Researcher: We have a minibinder against TonB, the protein that helps power nutrient uptake across the bacterial outer membrane.

The target sequence is: MKYFVLFFVFVLAGCSSTHIDTSSNIIYVNTETDSPAKWVVKIEPKYPTDAFEQSIEGYLKFRAVINHRGALENIEVIESSPKGVFEFEGLRALKFWRFKPALLNGKLVKVEYQDKLVWKLNN

The starting binder is: SELLLRRIKTLIRTLLALFRKNGYRFRLQFPAVPNEGEAENDEVEAEPPPENDVEFSPETERRMLELAELLFAMMMRYEALMAQ

Here is the predicted structure of the unmutated complex.
């Protein structure tokens, strides 16, 4: 009886952690989580001055990870057109983007994210 | 909490003004404060460069990031409180 009670107390005390670090290294598919991450704050990148003056339109496709804090990390450019025109302003704006973090089994998880930024002239 | 929501609304308006002054438009998706933020679509439309070249210092950029993170943190706290 006394040994059994002491054993339970130790087990409960050791298992009370609400955040399991092993899940922090796994990147899930957002739509397959219990509570998918959703954007909360986005800012539009600036139109680069030179591109605006030259009537250059284009886009930036990127992939990233939405982390436990709802920020984008590991941002990678998948495709850009024209190359070297929109990346700086696009990537600079992405620093400000914030998401409600994804949840799986009640735990914060990292999820994949992809998006496309498009620069169009208002004609 | 009503007080927290009022502070969130005030901070949103402050950030909108600060970001616009620095050449940015931002969008919010926060059910308790609908229709805040300026963007109506996902495309970046052509706009003339700001009359003053707003190439702000790294210090200014950090301050804008800090304020945006503060707003985000307050919005997440509000949602957590409302879920109780």
């Amino acid at each position: 009886m006394k040994y059994f009670v002491l054993f339970f107390v130790f087990v409960l005390a050791g298992c009370s952690s609400t955040h399991i670090d092993t899940s922090s290294n796994i990147i899930y598919v957002n739509t397959e989580t219990d509570s998918p991450a959703k954007w909360v704050v986005k800012i539009e990148p600036k139109y680069p001055t030179d591109a605006f003056e030259q009537s250059i339109e284009g886009y930036l496709k990127f992939r990233a990870v939405i982390n436990h804090r709802g920020a984008l990390e590991n941002i990678e450019v998948i495709e850009s057109s024209p190359k070297g025109v929109f990346e700086f302003e696009g990537l600079r704006a992405l620093k400000f983007w914030r998401f409600k973090p994804a949840l799986l089994n009640g735990k914060l998880v990292k999820v994949e994210y992809q998006d496309k930024l498009v620069w169009k002239l208002n004609n | 909490s009503e007080l927290l929501l009022r502070r969130i609304k005030t901070l949103i308006r402050t950030l909108l003004a600060l970001f616009r002054k620095n050449g940015y438009r931002f969008r919010l998706q926060f059910p308790a404060v609908p229709n805040e933020g300026e963007a109506e679509n996902d495309e970046v439309e052509a706009e003339p460069p700001p009359e003053n070249d707003v190439e702000f210092s790294p210090e200014t950029e950090r301050r804008m990031l800090e304020l945006a993170e503060l707003l985000f943190a307050m919005m997440m706290r509000y949602e957590a409180l409302m879920a109780q």

How does it sit on the target?

Modeller: Every structure and outcome here is a computed prediction, with no laboratory measurement behind it. Binder residues R25 to Q29 run along a target strand, making backbone hydrogen bonds with target V40, K42 and E44. Binder F19, Y24 and F26 gather around target I43, while binder F19, M64 and L65 cover target F96. The binder's second helix forms salt bridges to target K95, R98 and K100, and its long loop reaches target F52 and V118.

Researcher: Are the binder replacements R27I, L28R, A46V and L65M together likely to make it stickier?

Modeller: No, predicted binding is about unchanged, so the start remains the running best. Binder I27 keeps the backbone bond to target K42, but its packing moves from target W39 to K42 and I43. Binder residue 28 switches from target V41 to W39. Binder V46 only grazes target Y47, where alanine rested, and binder M65 holds target F96 but leaves K95. Gains and losses here and elsewhere may cancel.

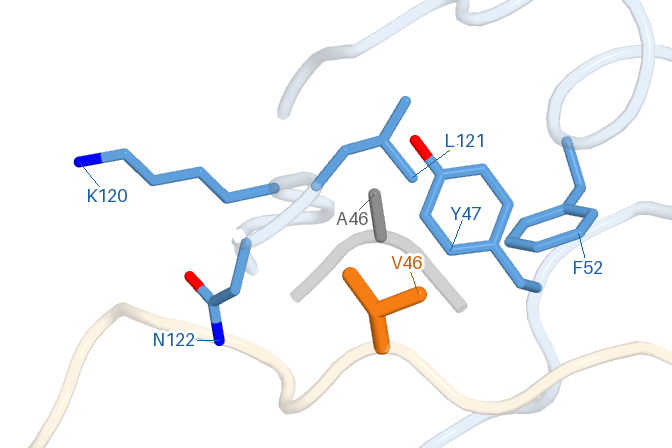
Binder A46V, with the old side chain gray, the new one orange, and target residues including Y47, K120 and N122 blue. These views use one predicted model apiece and draw its polar contacts as dashes; the text follows the consensus of the predictions, so the two can differ.

Researcher: Would the F19K candidate bind more weakly than the running best, or more strongly?

Modeller: More weakly, the prediction says. Binder F19 lies against target I43 and F96, and a charged lysine probably suits that greasy patch poorly. The lysine cannot be placed reliably, so this is an inference from the old contacts.

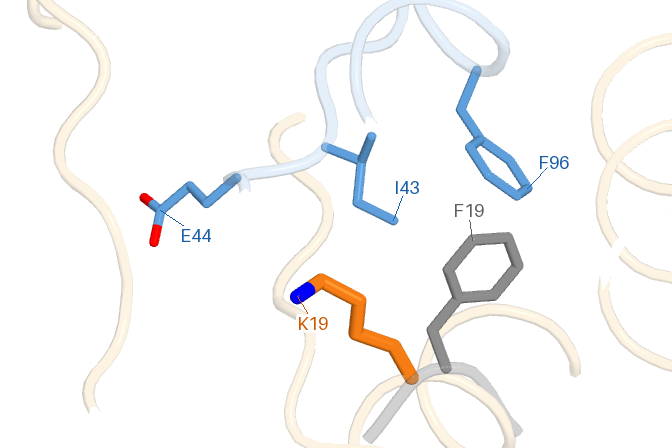
Binder F19K with target I43, E44 and F96.

Researcher: Tell me what E69R does to affinity.

Modeller: It leaves computed affinity about unchanged and is not kept. The salt bridge to target R98 gives way to two neighbouring positive charges, while binder E43 gains contact with target V118. The bridge may contribute little, as is common when water competes for the charges.

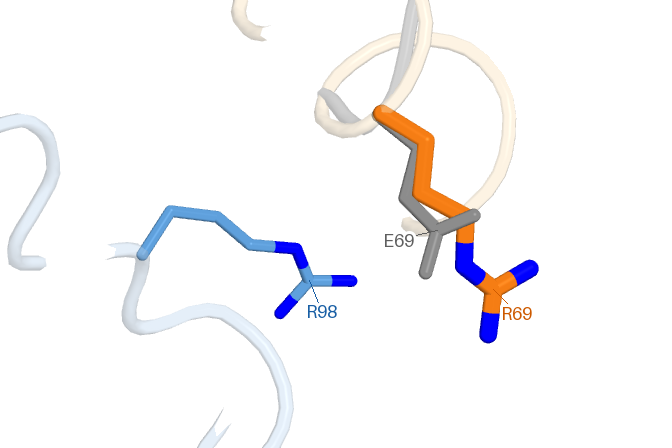
Binder E69R with target R98.

Researcher: Is L28I expected to increase affinity?

Modeller: No real change is expected, so leucine stays. It rests against target V41, whereas isoleucine, branching closer to the backbone, only brushes target W39 and V40. That particular packing seems to count for little.

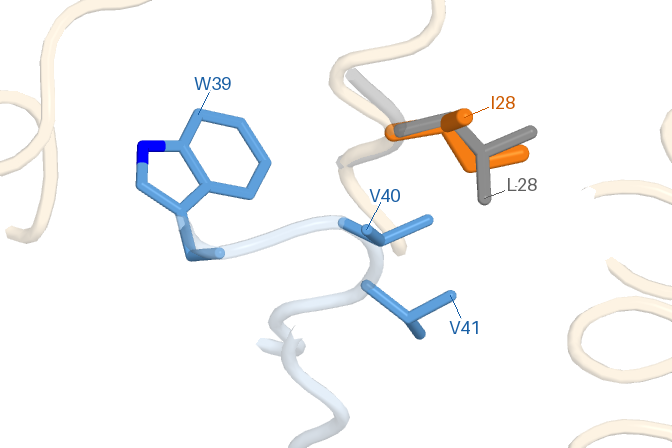
Binder L28I beside target W39, V40 and V41.

Researcher: Does F56V help or hurt?

Modeller: It helps predicted binding, and this candidate becomes the running best. In the binder's loop, phenylalanine hardly reaches target K46, and valine only skims target K46 and R92. A hydrogen bond appears between binder D53 and target T49. The smaller residue may let the loop settle differently, but its own contacts do not explain the gain.

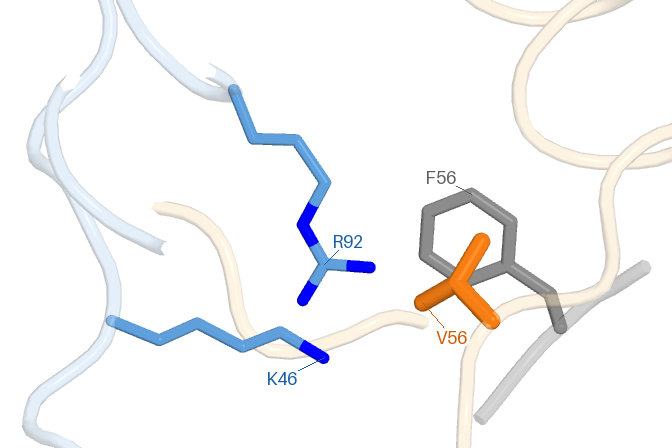
Binder F56V with target K46 and R92.

Researcher: Describe how the Q29K candidate binds compared with the running best.

Modeller: It is modelled to bind about equally, and is set aside. Lysine loses glutamine's hydrogen bond to the backbone of target W39, but still lies against that tryptophan and keeps the backbone pairing with target V40. Those surviving contacts may be enough.

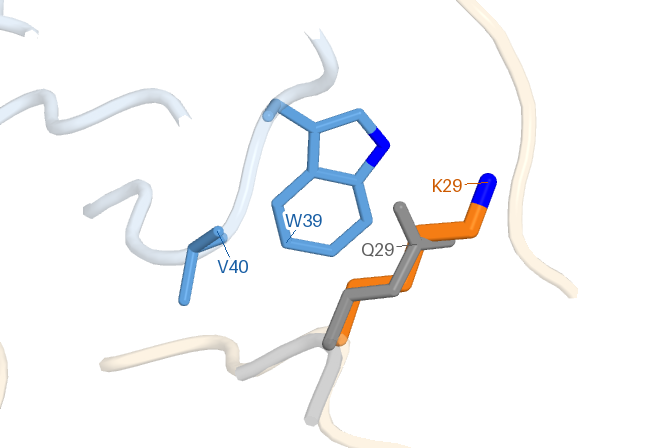
Binder Q29K beside target W39 and V40.

Researcher: Are F26W, Q29Y, E43W and P49W likely to make the binder stickier?

Modeller: No, it is predicted to be far less sticky. Binder W26 still meets target V41 and I43, while binder Y29 loses the hydrogen bond to target W39. Binder W43 leaves target V118, and binder W49 shifts from target F52 to K46 and Y47. The bond from binder D53 to target T49 also goes. Bulky rings may displace the loop, though no single replacement can be blamed.

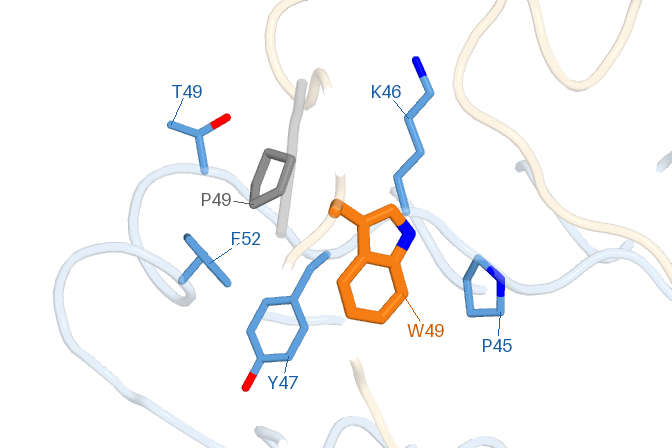
Binder P49W with target residues including K46, Y47 and F52.

Researcher: Would the E47P candidate bind more weakly or more strongly?

Modeller: Probably neither; predicted binding is roughly equal, so the running best stands. Glutamate makes only glancing contact with target Y47, and proline is similarly peripheral to target E44, P45 and Y47. The loop seems to accept a stiffer residue here.

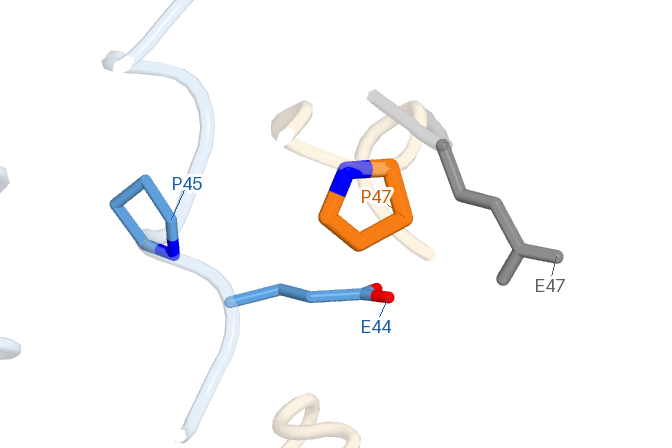
Binder E47P near target E44 and P45.

Researcher: Tell me what L65D does to affinity.

Modeller: It lowers predicted affinity. Aspartate still touches target F96 and even forms a salt bridge with target R98, but binder E69 stops packing against that arginine and binder D53 loses its bond to target T49. A charge against the aromatic ring probably costs more than the bridge repays. That fits the earlier candidate's tolerance of nonpolar methionine here.

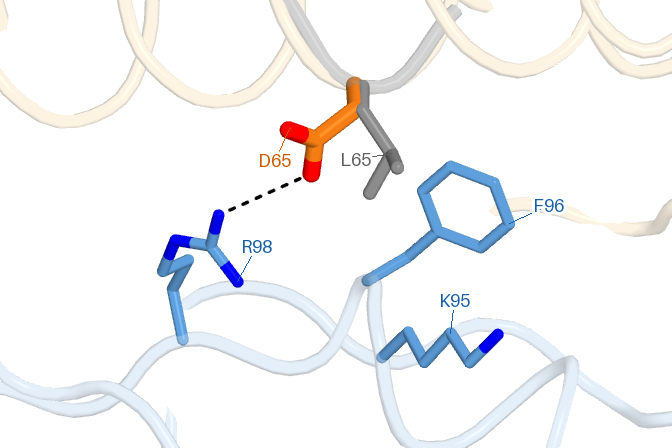
Binder L65D with target K95, F96 and R98.

Researcher: Is A68V expected to increase affinity?

Modeller: Yes, an increase is expected, and A68V joins F56V in the running best. Alanine just reaches target F96, while valine lightly touches target V41, F96 and R98. Binder E69 no longer packs against that arginine. Valine may fill spare room beside the hydrophobic patch, though such faint contacts make the explanation tentative.

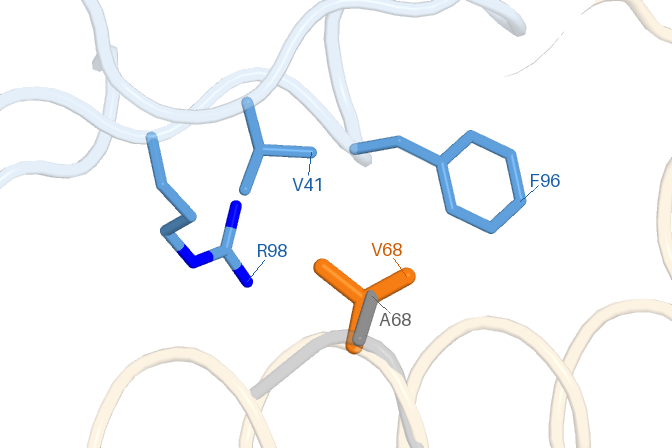
Binder A68V with target V41, F96 and R98.

Researcher: Do Q29M, V44L, E45V and D53H together help or hurt?

Modeller: Neither, by the prediction, and the set is not adopted. Binder M29 keeps its packing against target W39 without the hydrogen bond. Binder L44 retains target W97 and reaches K42, but gives up target E44, L117 and the backbone bond to V118. Binder V45 stays at the fringe, and binder H53 loses the bond to target T49, suggesting that bond is dispensable.

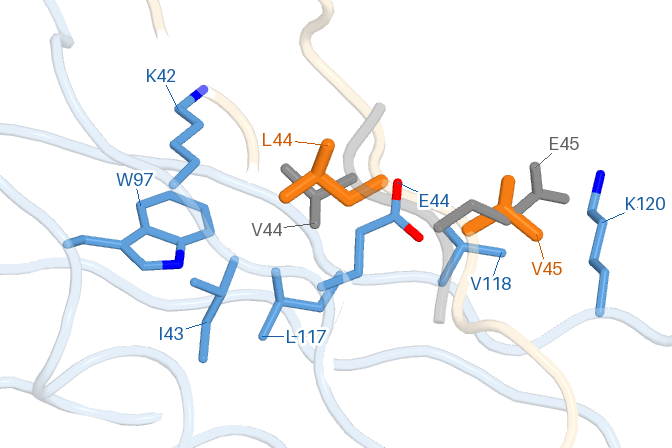
Binder V44L and E45V with target residues including K42, E44, W97 and V118.

Researcher: With A68V now present, describe how Q29K compares with the running best.

Modeller: Its modelled binding is again about the same, so glutamine stays. As before, the side-chain bond to target W39 disappears, while packing there and backbone pairing with target V40 persist.

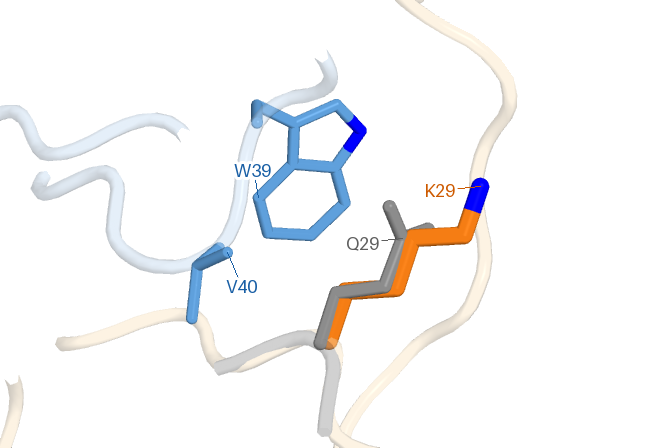
Binder Q29K with target W39 and V40.

Researcher: Are E45V, E47P, D53P and F72H likely to make the binder stickier?

Modeller: Yes, it is predicted to be stickier, and all four enter the running best. Binder H72 keeps phenylalanine's contacts with target G70 and R98, and trades packing against target V40 and F99 for a hydrogen bond to the F99 backbone. Binder V45, P47 and P53 touch the target only lightly. E47P removes a negative charge near target E44, along with backbone bonds that the glutamate by now makes to target P45 and Y47. D53P drops the bond to target T49, and binder E43 gains a salt bridge to target K120. The new polar contacts or a stiffer loop could contribute, but E47P alone was neutral earlier, and the credit cannot be assigned.

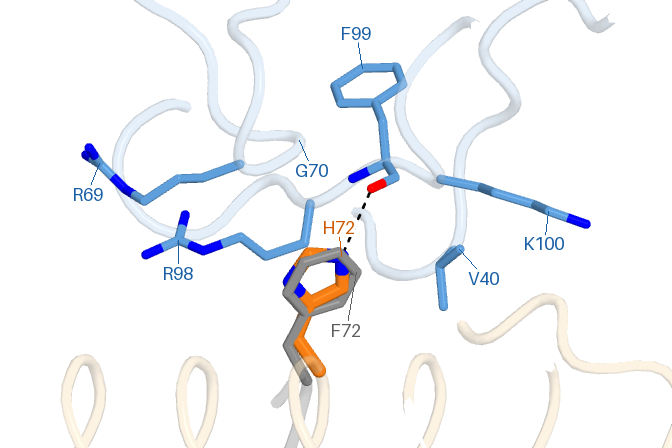
Binder F72H with target residues including V40, G70, R98 and F99.

Researcher: Would a candidate with Q29L, D42P, H72N and E79G bind more weakly or more strongly?

Modeller: Roughly equally in the prediction, so it is not carried forward. Binder N72 bonds to the backbones of target R69 and F99, and binder P42 gains contact with target W39, as do binder E38 and E40. Against that, binder L29 loses the hydrogen bond to target W39, and binder G79 loses the salt bridge to target K100. These changes may offset one another.

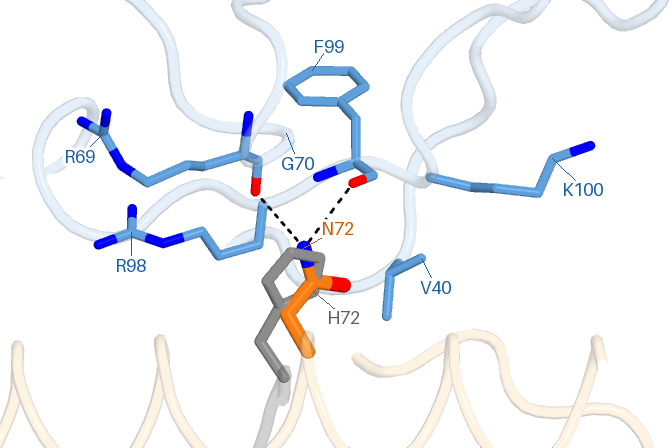
Binder H72N with target residues including R69, R98 and F99.

Researcher: Tell me what R25V, P49L, V54I and M75Q do to affinity.

Modeller: Together they lower computed affinity. Binder V25 and I54 preserve the backbone bonds to target E44 and K46, respectively. Binder L49 keeps target F52 but loses Y47. Polar Q75 in the binder only grazes target V40, which methionine covered, and binder L28 also leaves that valine. Thinner hydrophobic packing is a plausible cause, though the replacements' effects cannot be separated.

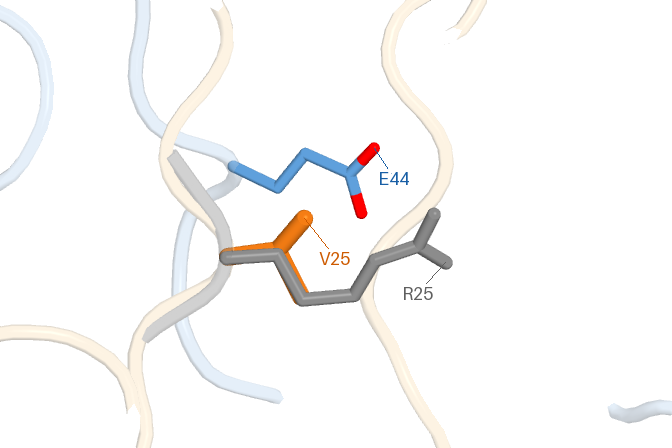
Binder R25V beside target E44, with the old binder laid onto the new pose.

Researcher: Are Q29N, V44A, E69D and H72F expected to increase affinity?

Modeller: No, little change is expected, and the running best holds. Binder N29 reproduces glutamine's contacts, and binder D69 keeps the bridge to target R98. Binder A44 packs less widely but retains target W97 and the backbone bond to target V118. Binder F72 exchanges the hydrogen bond for renewed packing against target V40 and F99, so histidine appears unnecessary in this combination.

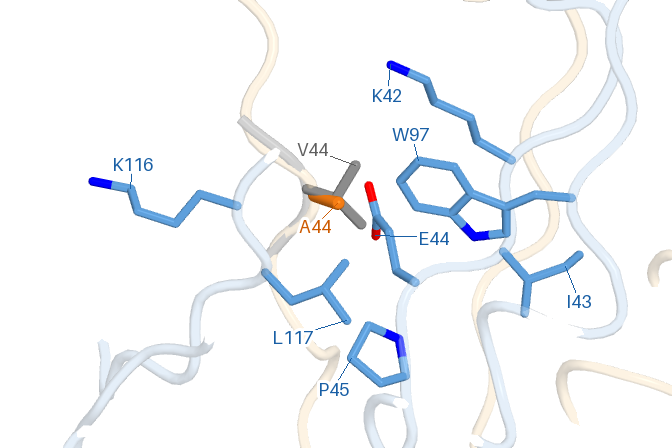
Binder V44A with target residues including E44, W97 and L117.

Researcher: Does E69N help or hurt?

Modeller: Neither, as modelled, so glutamate remains. A neutral hydrogen bond replaces the salt bridge to target R98, and binder V68 settles against that arginine. Alongside the arginine and aspartate candidates, this suggests that charge at binder position 69 matters little.

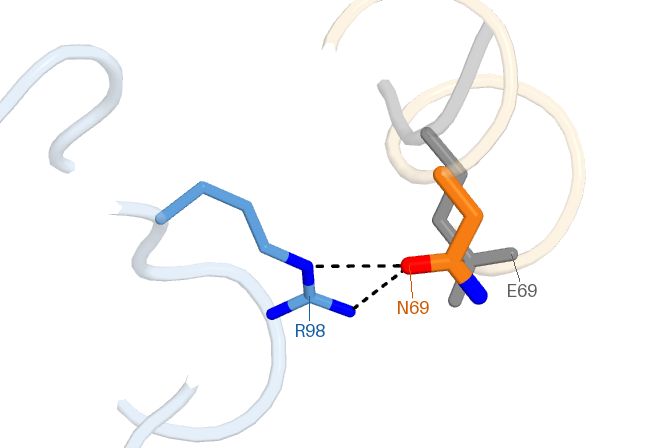
Binder E69N with target R98.

Researcher: Which candidate is best overall?

Modeller: The one carrying E45V, E47P, D53P, F56V, A68V and F72H. It is predicted to bind far better than the start, with a confidently modelled interface.

Its sequence is: SELLLRRIKTLIRTLLALFRKNGYRFRLQFPAVPNEGEAENDEVVAPPPPENPVEVSPETERRMLELVELLHAMMMRYEALMAQ

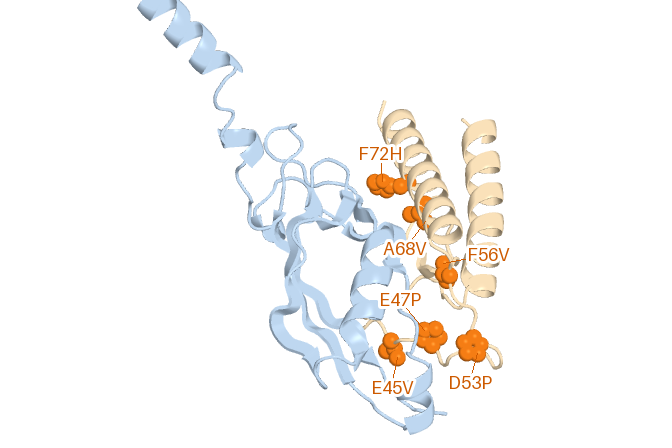
The whole final complex, with the target pale blue, the binder pale orange, and side chains that differ from the start as orange spheres.

Researcher: What does this target want from a binder?

Modeller: The predictions favor hydrophobic cover over target I43 and F96, with phenylalanine at binder 19, a nonpolar residue such as leucine at 65, and valine over alanine at 68. Beside this patch, binder residues 25 to 29 pair with the target backbone, and the side chain at 29 can vary. Binder position 69 accepts either charge or none, while 72 appears to suit either aromatic packing or a hydrogen bond to target F99.

In the binder's loop, they favor valine over phenylalanine at 56, and V45, P47 and P53 as a group with H72 in the helix. Keeping binder P49 against target F52 and binder M75 against target V40 looks prudent, though that evidence comes from combined replacements. They argue against adding several bulky aromatics at once to the strand and loop, and against putting a charge at binder 19 or 65, where it faces the target's hydrophobic patch.